The target is a DUF427 domain-containing protein, and the binder is a nanobody with three binding loops, CDR1 to CDR3.

Target sequence: MKALVGDTVVAEAASEAVVLVEGNAYFPPDSVTADVLRDSPTPYTCPWKGRARYHDVVIGETVLRDGAWSYPDIKESAAVRVGRDFSGYVAFDVREVRIEN

Starting nanobody: QWQLVESGGGLVQAGGSLRLSCTASGRTISNDFLGWYRQTAGNEREWVAYIDDGGYTYYADSVKGRFTISRDNAKNTVYLQMNSLKPEDTAVYYCAATQSRIIRLSSIDTVDSWGQGTPVTVSS

Predicted starting complex, target first:
């Protein structure tokens, strides 16, 4: 499974390593291309997953504001509900980031 | 309606320094990506620097290590510190602001607002 901005791969992992939550593909942090994410100050807390962290996606001279997010420390109940602990996994905004198998 | 107003331009000798300021009036710019562009006669505006709403900075290769962009949200102002100036830095410098979700640093297409420009001349 790949996440792409144009022709640039921003994440790639085996499909079984990716966690699908609410229709979003969550990639392992070690599968994300180095140096493409920048922390964003945008706040958000999901009622059942916990506190989110937004990231800008930076590819060459293109910046996608809040183009990615992660949950650094999901609630225990969220891990039970999903059946996996996806803390630190990265999801991408499909409006600008294409997901391919 | 609102405005960006640049100041601090002028004449300086090569090797010298200038500090440009750009202050917004009529709107808070704390959530904007802010940047500087420059233009010489007969050419397109060239990207110089950007600073995002989280404080990360981006520079064109031609100015890296010589120019520093910064922001002061309490003063609604963005700065460009220009050191080790060269004659090739001679241009009209424009402040830029955007709230676009997609920003192309080297392009004018994603800029929402421009200042009027402040001329900078670097003499030999």
């Amino acid at each position: 499974m790949k996440a792409l901005v144009g022709d640039t791969v921003v994440a790639e992992a085996a499909s079984e390593a990716v966690v699908l939550v609410e229709g979003n593909a969550y990639f392992p942090p070690d599968s994300v291309t180095a140096d493409v994410l920048r922390d964003s100050p945008t706040p958000y807390t999901c009622p059942w997953k916990g506190r989110a962290r937004y990231h800008d996606v930076v590819i060459g001279e293109t910046v996608l504001r809040d183009g990615a997010w992660s949950y650094p420390d999901i609630k225990e109940s969220a891990a039970v509900r999903v059946g996996r602990d996806f803390s630190g996994y990265v999801a991408f905004d499909v409006r600008e980031v294409r997901i391919e198998n | 309606q609102w405005q960006l107003v640049e100041s601090g331009g002028g004449l300086v000798q090569a090797g010298g320094s200038l500090r440009l300021s750009c202050t917004a009036s009529g709107r808070t710019i704390s959530n904007d990506f802010l940047g500087w562009y420059r233009q010489t006669a007969g050419n397109e505006r060239e990207w110089v620097a950007y600073i995002d709403d989280g404080g990360y900075t981006y520079y064109a290769d031609s100015v890296k290590g010589r120019f520093t962009i910064s922001r002061d949200n309490a003063k609604n102002t963005v700065y460009l510190q220009m050191n080790s100036l060269k004659p090739e830095d001679t241009a009209v410098y424009y402040c830029a602001a955007t709230q676009s979700r997609i920003i192309r640093l080297s392009s004018i297409d994603t800029v929402d607002s421009w200042g009027q420009g402040t001329p900078v001349t670097v003499s030999s």

The site centers on a target strand running from Thr62 through Val63 to Leu64, flanked by the loop residues Glu61 and Arg65. Around it lie Arg38, Asp39, Pro41, Asp56, Val58, Arg95 and Glu96. Numbering is sequential along each chain and follows no antibody scheme.

In the starting design, our first lead, CDR3 runs alongside that strand, with binder Arg101, Ile103 and Leu105 making backbone hydrogen bonds to target Arg65, Val63 and Glu61, respectively. All structures and binding effects here are computed rather than measured. Each mutant is built from the current lead and compared with it, and its edits are kept only if it takes over.

What do tyrosine 56 to aspartate and isoleucine 103 to aspartate do to binding? They are predicted to impair it severely. In the lead, binder Tyr56 rests against target Arg38, and binder Ile103 against target Arg65. The mutant has no reliable placement. Two new negative charges may suit this acid-rich site poorly, but neither edit can be blamed alone.

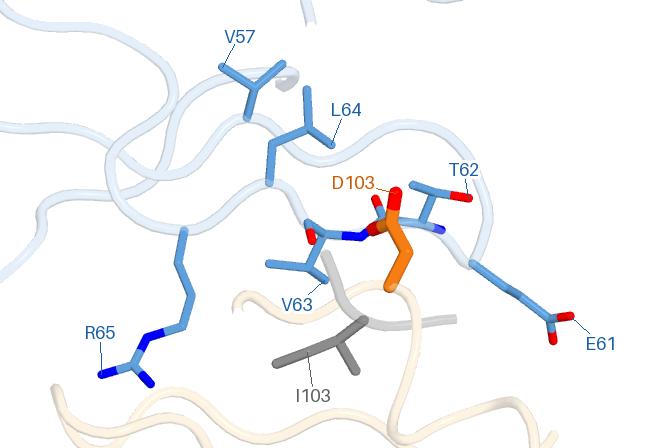
Isoleucine 103 to aspartate is overlaid on the lead's pose near target Val63 and Arg65, with the old side chain gray, the new one orange and target residues blue. The close-ups each come from a single predicted structure, whose polar contacts are dashed; the text counts only contacts that most of the models share.

How does phenylalanine 33 to valine affect complex formation? It is predicted to disfavor it strongly. Phe33, in CDR1, lies against target Val63 and Arg65. Valine is probably too short to span the two, and no convincing complex emerges.

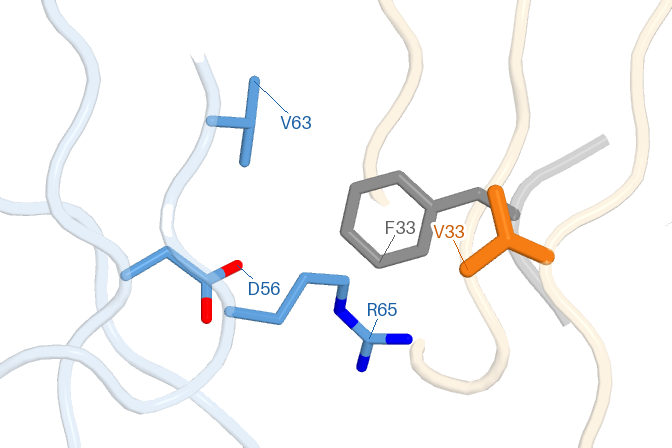
Phenylalanine 33 to valine is shown with target Asp56, Val63 and Arg65.

Will tyrosine 58 to glutamate let the binder engage the target more strongly? No, less strongly, by the prediction. This CDR2 tyrosine covers target Val58 and Val63, whereas glutamate finds no lasting partner, and binder Leu105 also loses touch with Val63. A charged group seems a poor match for these hydrophobic side chains.

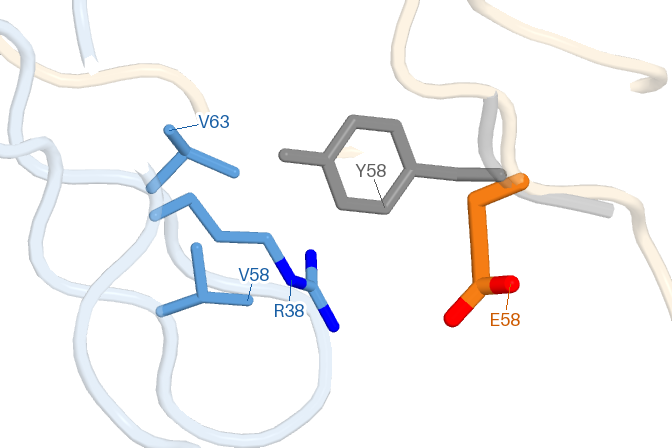
Tyrosine 58 to glutamate appears beside target Arg38, Val58 and Val63.

Is binding enhanced by glycine 54 to tryptophan? No, predicted binding is diminished. The CDR2 glycine only grazes target Pro41, while tryptophan settles against it, so the contacts do not explain the loss. The loop may need glycine's backbone freedom.

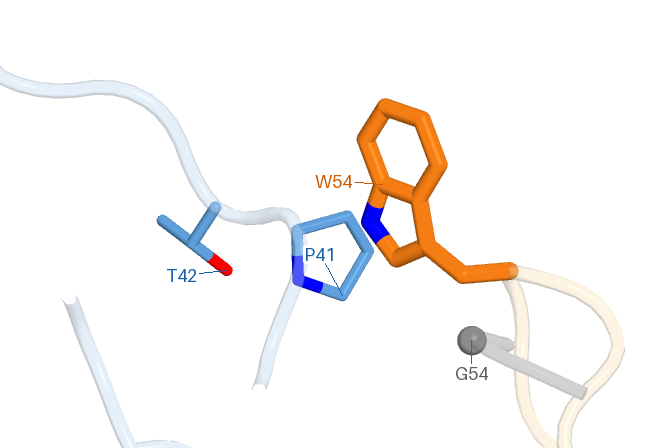
Glycine 54 to tryptophan is drawn with target Pro41 and Thr42.

Would you call isoleucine 103 to leucine a favorable change? It is computed to be unfavorable. Binder Ile103 pairs its backbone with target Val63 and leans on Arg65, but the leucine mutant cannot be placed with confidence. Isoleucine branches right beside the backbone, which favors an extended strand, and leucine may hold that shape less well.

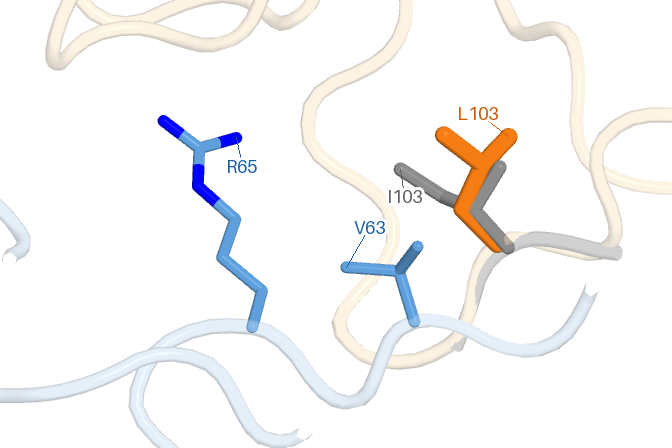
Isoleucine 103 to leucine is shown with target Val63 and Arg65.

What happens to binding with asparagine 31 to glutamate and tyrosine 56 to glutamate? It is predicted to suffer badly. In the lead, Asn31 of CDR1 makes a backbone hydrogen bond to target Arg65, and binder Tyr56 meets target Arg38. Glutamates might seem natural partners for arginines, yet no dependable binding arrangement appears, and the two edits' effects cannot be separated.

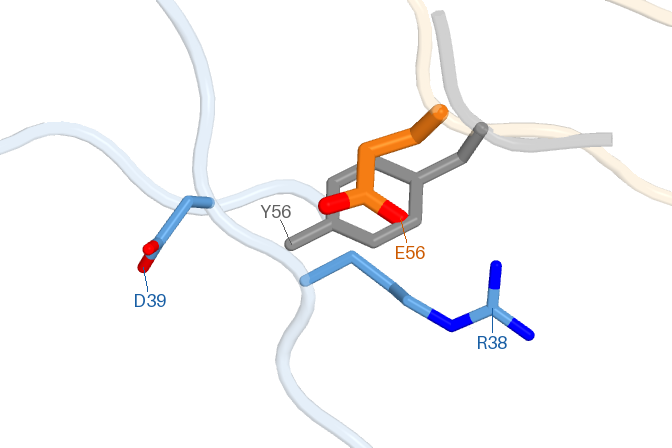
Tyrosine 56 to glutamate appears with target Arg38 and Asp39.

What would you predict for isoleucine 103 to valine with isoleucine 108 to threonine? Complex formation is predicted to be favored, and this mutant becomes the current lead. Valine, branched like isoleucine, keeps the backbone bond to target Val63 and the contact with Arg65. Binder position 108 makes no steady contact before or after, while binder Thr98 gains a backbone hydrogen bond to Arg65. Which edit helps is unclear.

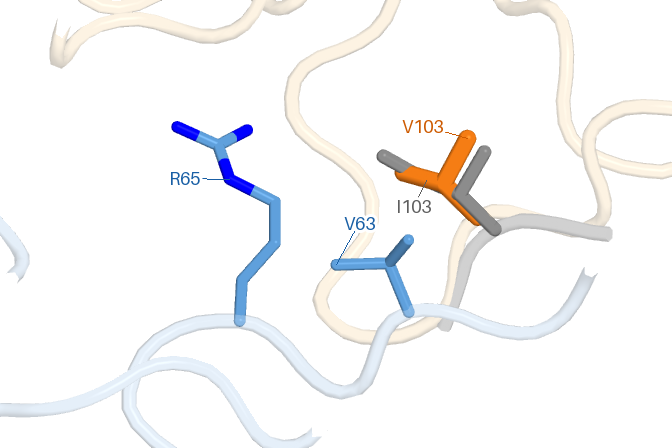
Isoleucine 103 to valine is drawn beside target Val63 and Arg65.

Will phenylalanine 33 to threonine and serine 106 to methionine strengthen the binder's hold? No, it is expected to be far weaker. The edits remove the ring lying on target Val63 and Arg65, along with the CDR3 serine that hydrogen-bonds to target Glu61. Either loss could matter, and the mutant's position on the target is uncertain.

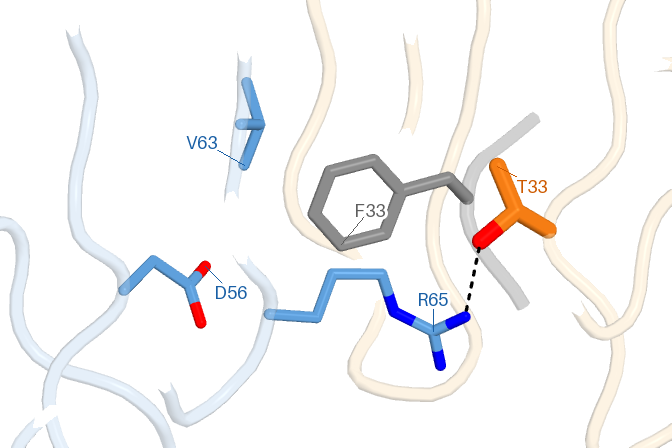
Phenylalanine 33 to threonine is shown with target Asp56, Val63 and Arg65.

Is binding enhanced by aspartate 32 to tyrosine plus aspartate 52 to asparagine? No, computed binding is diminished. Binder Asn52 replaces a like-charge encounter with target Asp56 with a hydrogen bond. Binder Tyr32 brushes target Arg65, where aspartate had no steady contact, and a backbone bond to Arg65 shifts from binder Thr98 to Gln99. These contacts offer no clear reason for the decline.

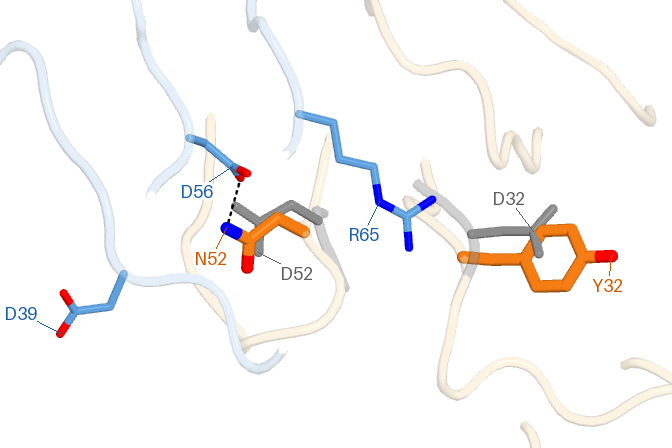
Aspartate 52 to asparagine and aspartate 32 to tyrosine appear with target Asp39, Asp56 and Arg65.

Could you say whether leucine 105 to isoleucine is favorable? The prediction is unfavorable. Both residues bond to the backbone of target Glu61 and sit against Glu61 and Val63. The unchanged contacts leave the result unexplained, though side-chain shape may matter at this CDR3 position.

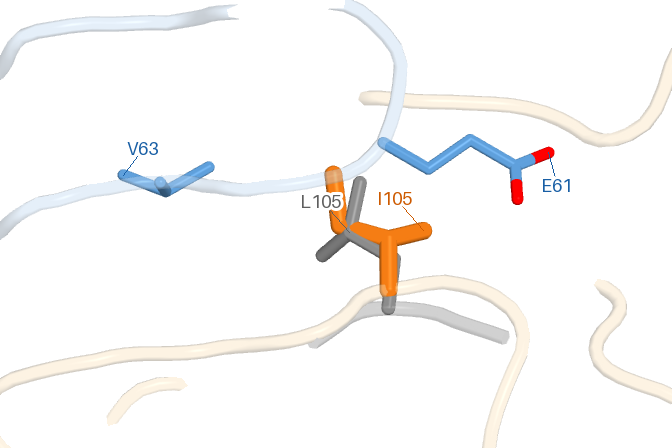
Leucine 105 to isoleucine is drawn with target Glu61 and Val63.

What do phenylalanine 33 to tyrosine and aspartate 53 to glycine do to binding? They are predicted to impair it. Binder Tyr33 keeps the ring's contacts and adds packing and a hydrogen bond with target Asp56. Glycine, however, gives up binder Asp53's salt bridge to target Arg65 and most of its contact with Pro41. Binder Gln99 gains a backbone bond to Arg65, while binder Tyr58 slips off target Val63. The lost salt bridge is one plausible cost.

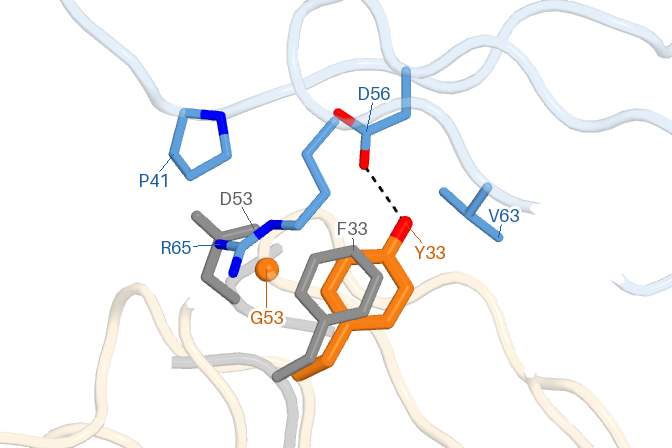
Phenylalanine 33 to tyrosine and aspartate 53 to glycine are shown with target Pro41, Asp56, Val63 and Arg65.

How does the complex fare with phenylalanine 33 to tyrosine alone? Its formation is predicted to be disfavored. The ring still meets target Val63 and Arg65 and gains a hydrogen bond to Asp56. Perhaps that bond does not repay the cost of stripping water from the polar groups.

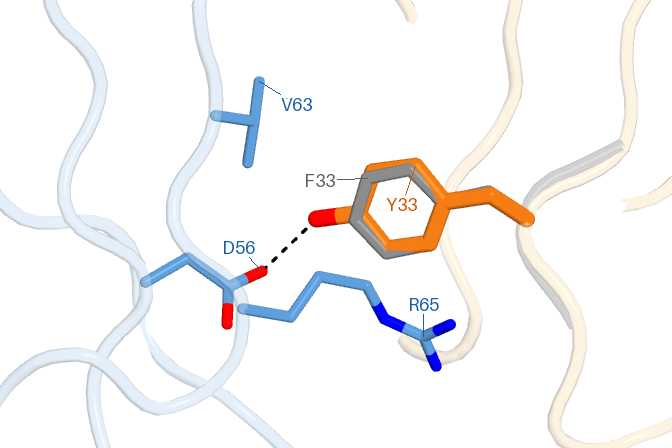
Phenylalanine 33 to tyrosine appears beside target Asp56, Val63 and Arg65.

Will valine 103 to proline let the binder engage more strongly? No, predicted engagement is much weaker, with no trustworthy bound structure. Binder Val103 touches target Arg65 and pairs its backbone with Val63. Proline lacks a backbone amide hydrogen and fits strands poorly, so it probably disrupts that pairing.

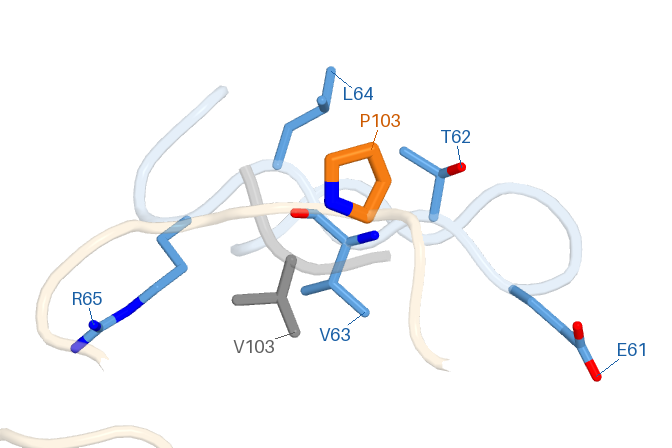
Valine 103 to proline is overlaid on the lead's pose beside target Glu61 through Arg65.

Is binding enhanced by valine 103 to isoleucine with leucine 105 to phenylalanine? Yes, predicted binding is enhanced, and both edits pass into the current lead. The backbone bonds to target Val63 and Glu61 persist, and binder Phe105 lays a larger surface against those same residues. Trp47, in the nanobody framework, now reaches Glu61 too. In exchange, binder Ile103 and Thr98 lack the earlier contacts with target Arg65, and binder Tyr58 leaves Val63. The ring may fill this spot better, though it is not tested alone.

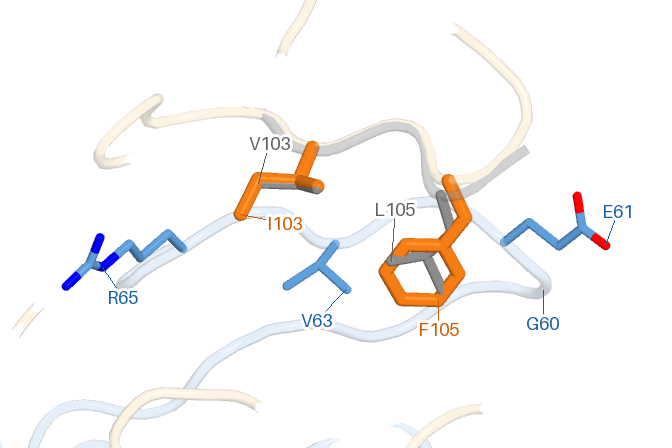
Valine 103 to isoleucine and leucine 105 to phenylalanine are drawn with target Gly60, Glu61, Val63 and Arg65.

Would you judge aspartate 52 to serine favorable for binding? Yes, it is computed to be favorable, and the mutant becomes the current lead. Asp52 in CDR2 sits close to target Asp56, which the small, neutral serine hardly reaches. Relief of repulsion is a likely reason. Asparagine also removes the charge, but its mutant carries a second edit that could mask any benefit.

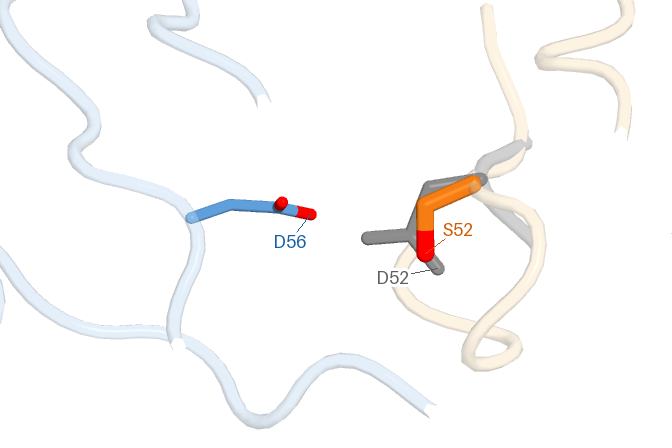
Aspartate 52 to serine is shown beside target Asp56.

What happens to binding with asparagine 31 to glutamine and phenylalanine 33 to leucine? It is predicted to drop sharply. Binder Gln31 retains the backbone bond to target Arg65, while binder Leu33 keeps Arg65 but loses Val63. That loss fits a need for the ring at position 33, although glutamine may contribute.

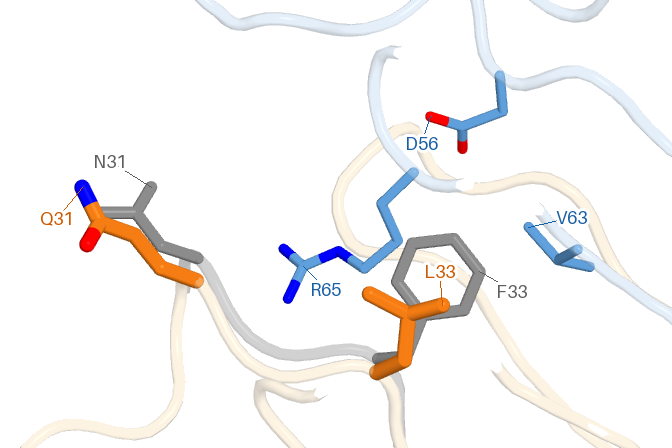
Phenylalanine 33 to leucine and asparagine 31 to glutamine appear with target Asp56, Val63 and Arg65.

The best design in the series differs from the start by aspartate 52 to serine, leucine 105 to phenylalanine and isoleucine 108 to threonine. It ranks far above the start in predicted binding, with a confidently modeled interface.

Final nanobody: QWQLVESGGGLVQAGGSLRLSCTASGRTISNDFLGWYRQTAGNEREWVAYISDGGYTYYADSVKGRFTISRDNAKNTVYLQMNSLKPEDTAVYYCAATQSRIIRFSSTDTVDSWGQGTPVTVSS

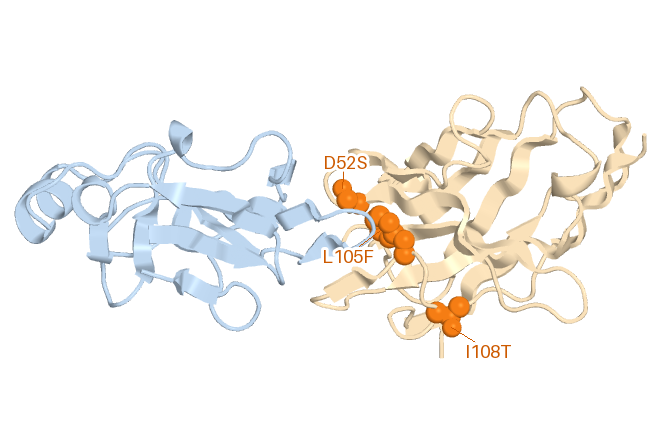
The final complex shows the target in pale blue and the binder in pale orange, with side chains that differ from the start as orange spheres.

For this target, the predictions favor a CDR3 that pairs with the backbone of target Arg65, Val63 and Glu61 through binder positions 101, 103 and 105. They prefer isoleucine or valine at 103, and the best combination has Ile103 with Phe105. In CDR1, Phe33 spans target Val63 and Arg65, and every mutant replacing it ranks lower. In CDR2, they favor small, neutral Ser52, glycine at 54 and tyrosines at 56 and 58, and the best design retains Asp53's salt bridge to target Arg65. It also keeps binder Arg101 paired with target Glu96, binder Ile102 against target Leu64 and binder Ser106 bonded to target Glu61, though none of these four is tested alone.

The predictions argue against aspartate, leucine or proline at binder position 103, isoleucine at 105, acids in place of the two tyrosines, and a negative charge at 52. They also caution against trusting an added contact on its own, since Trp54 and Tyr33 each give the binder one and still lower predicted binding.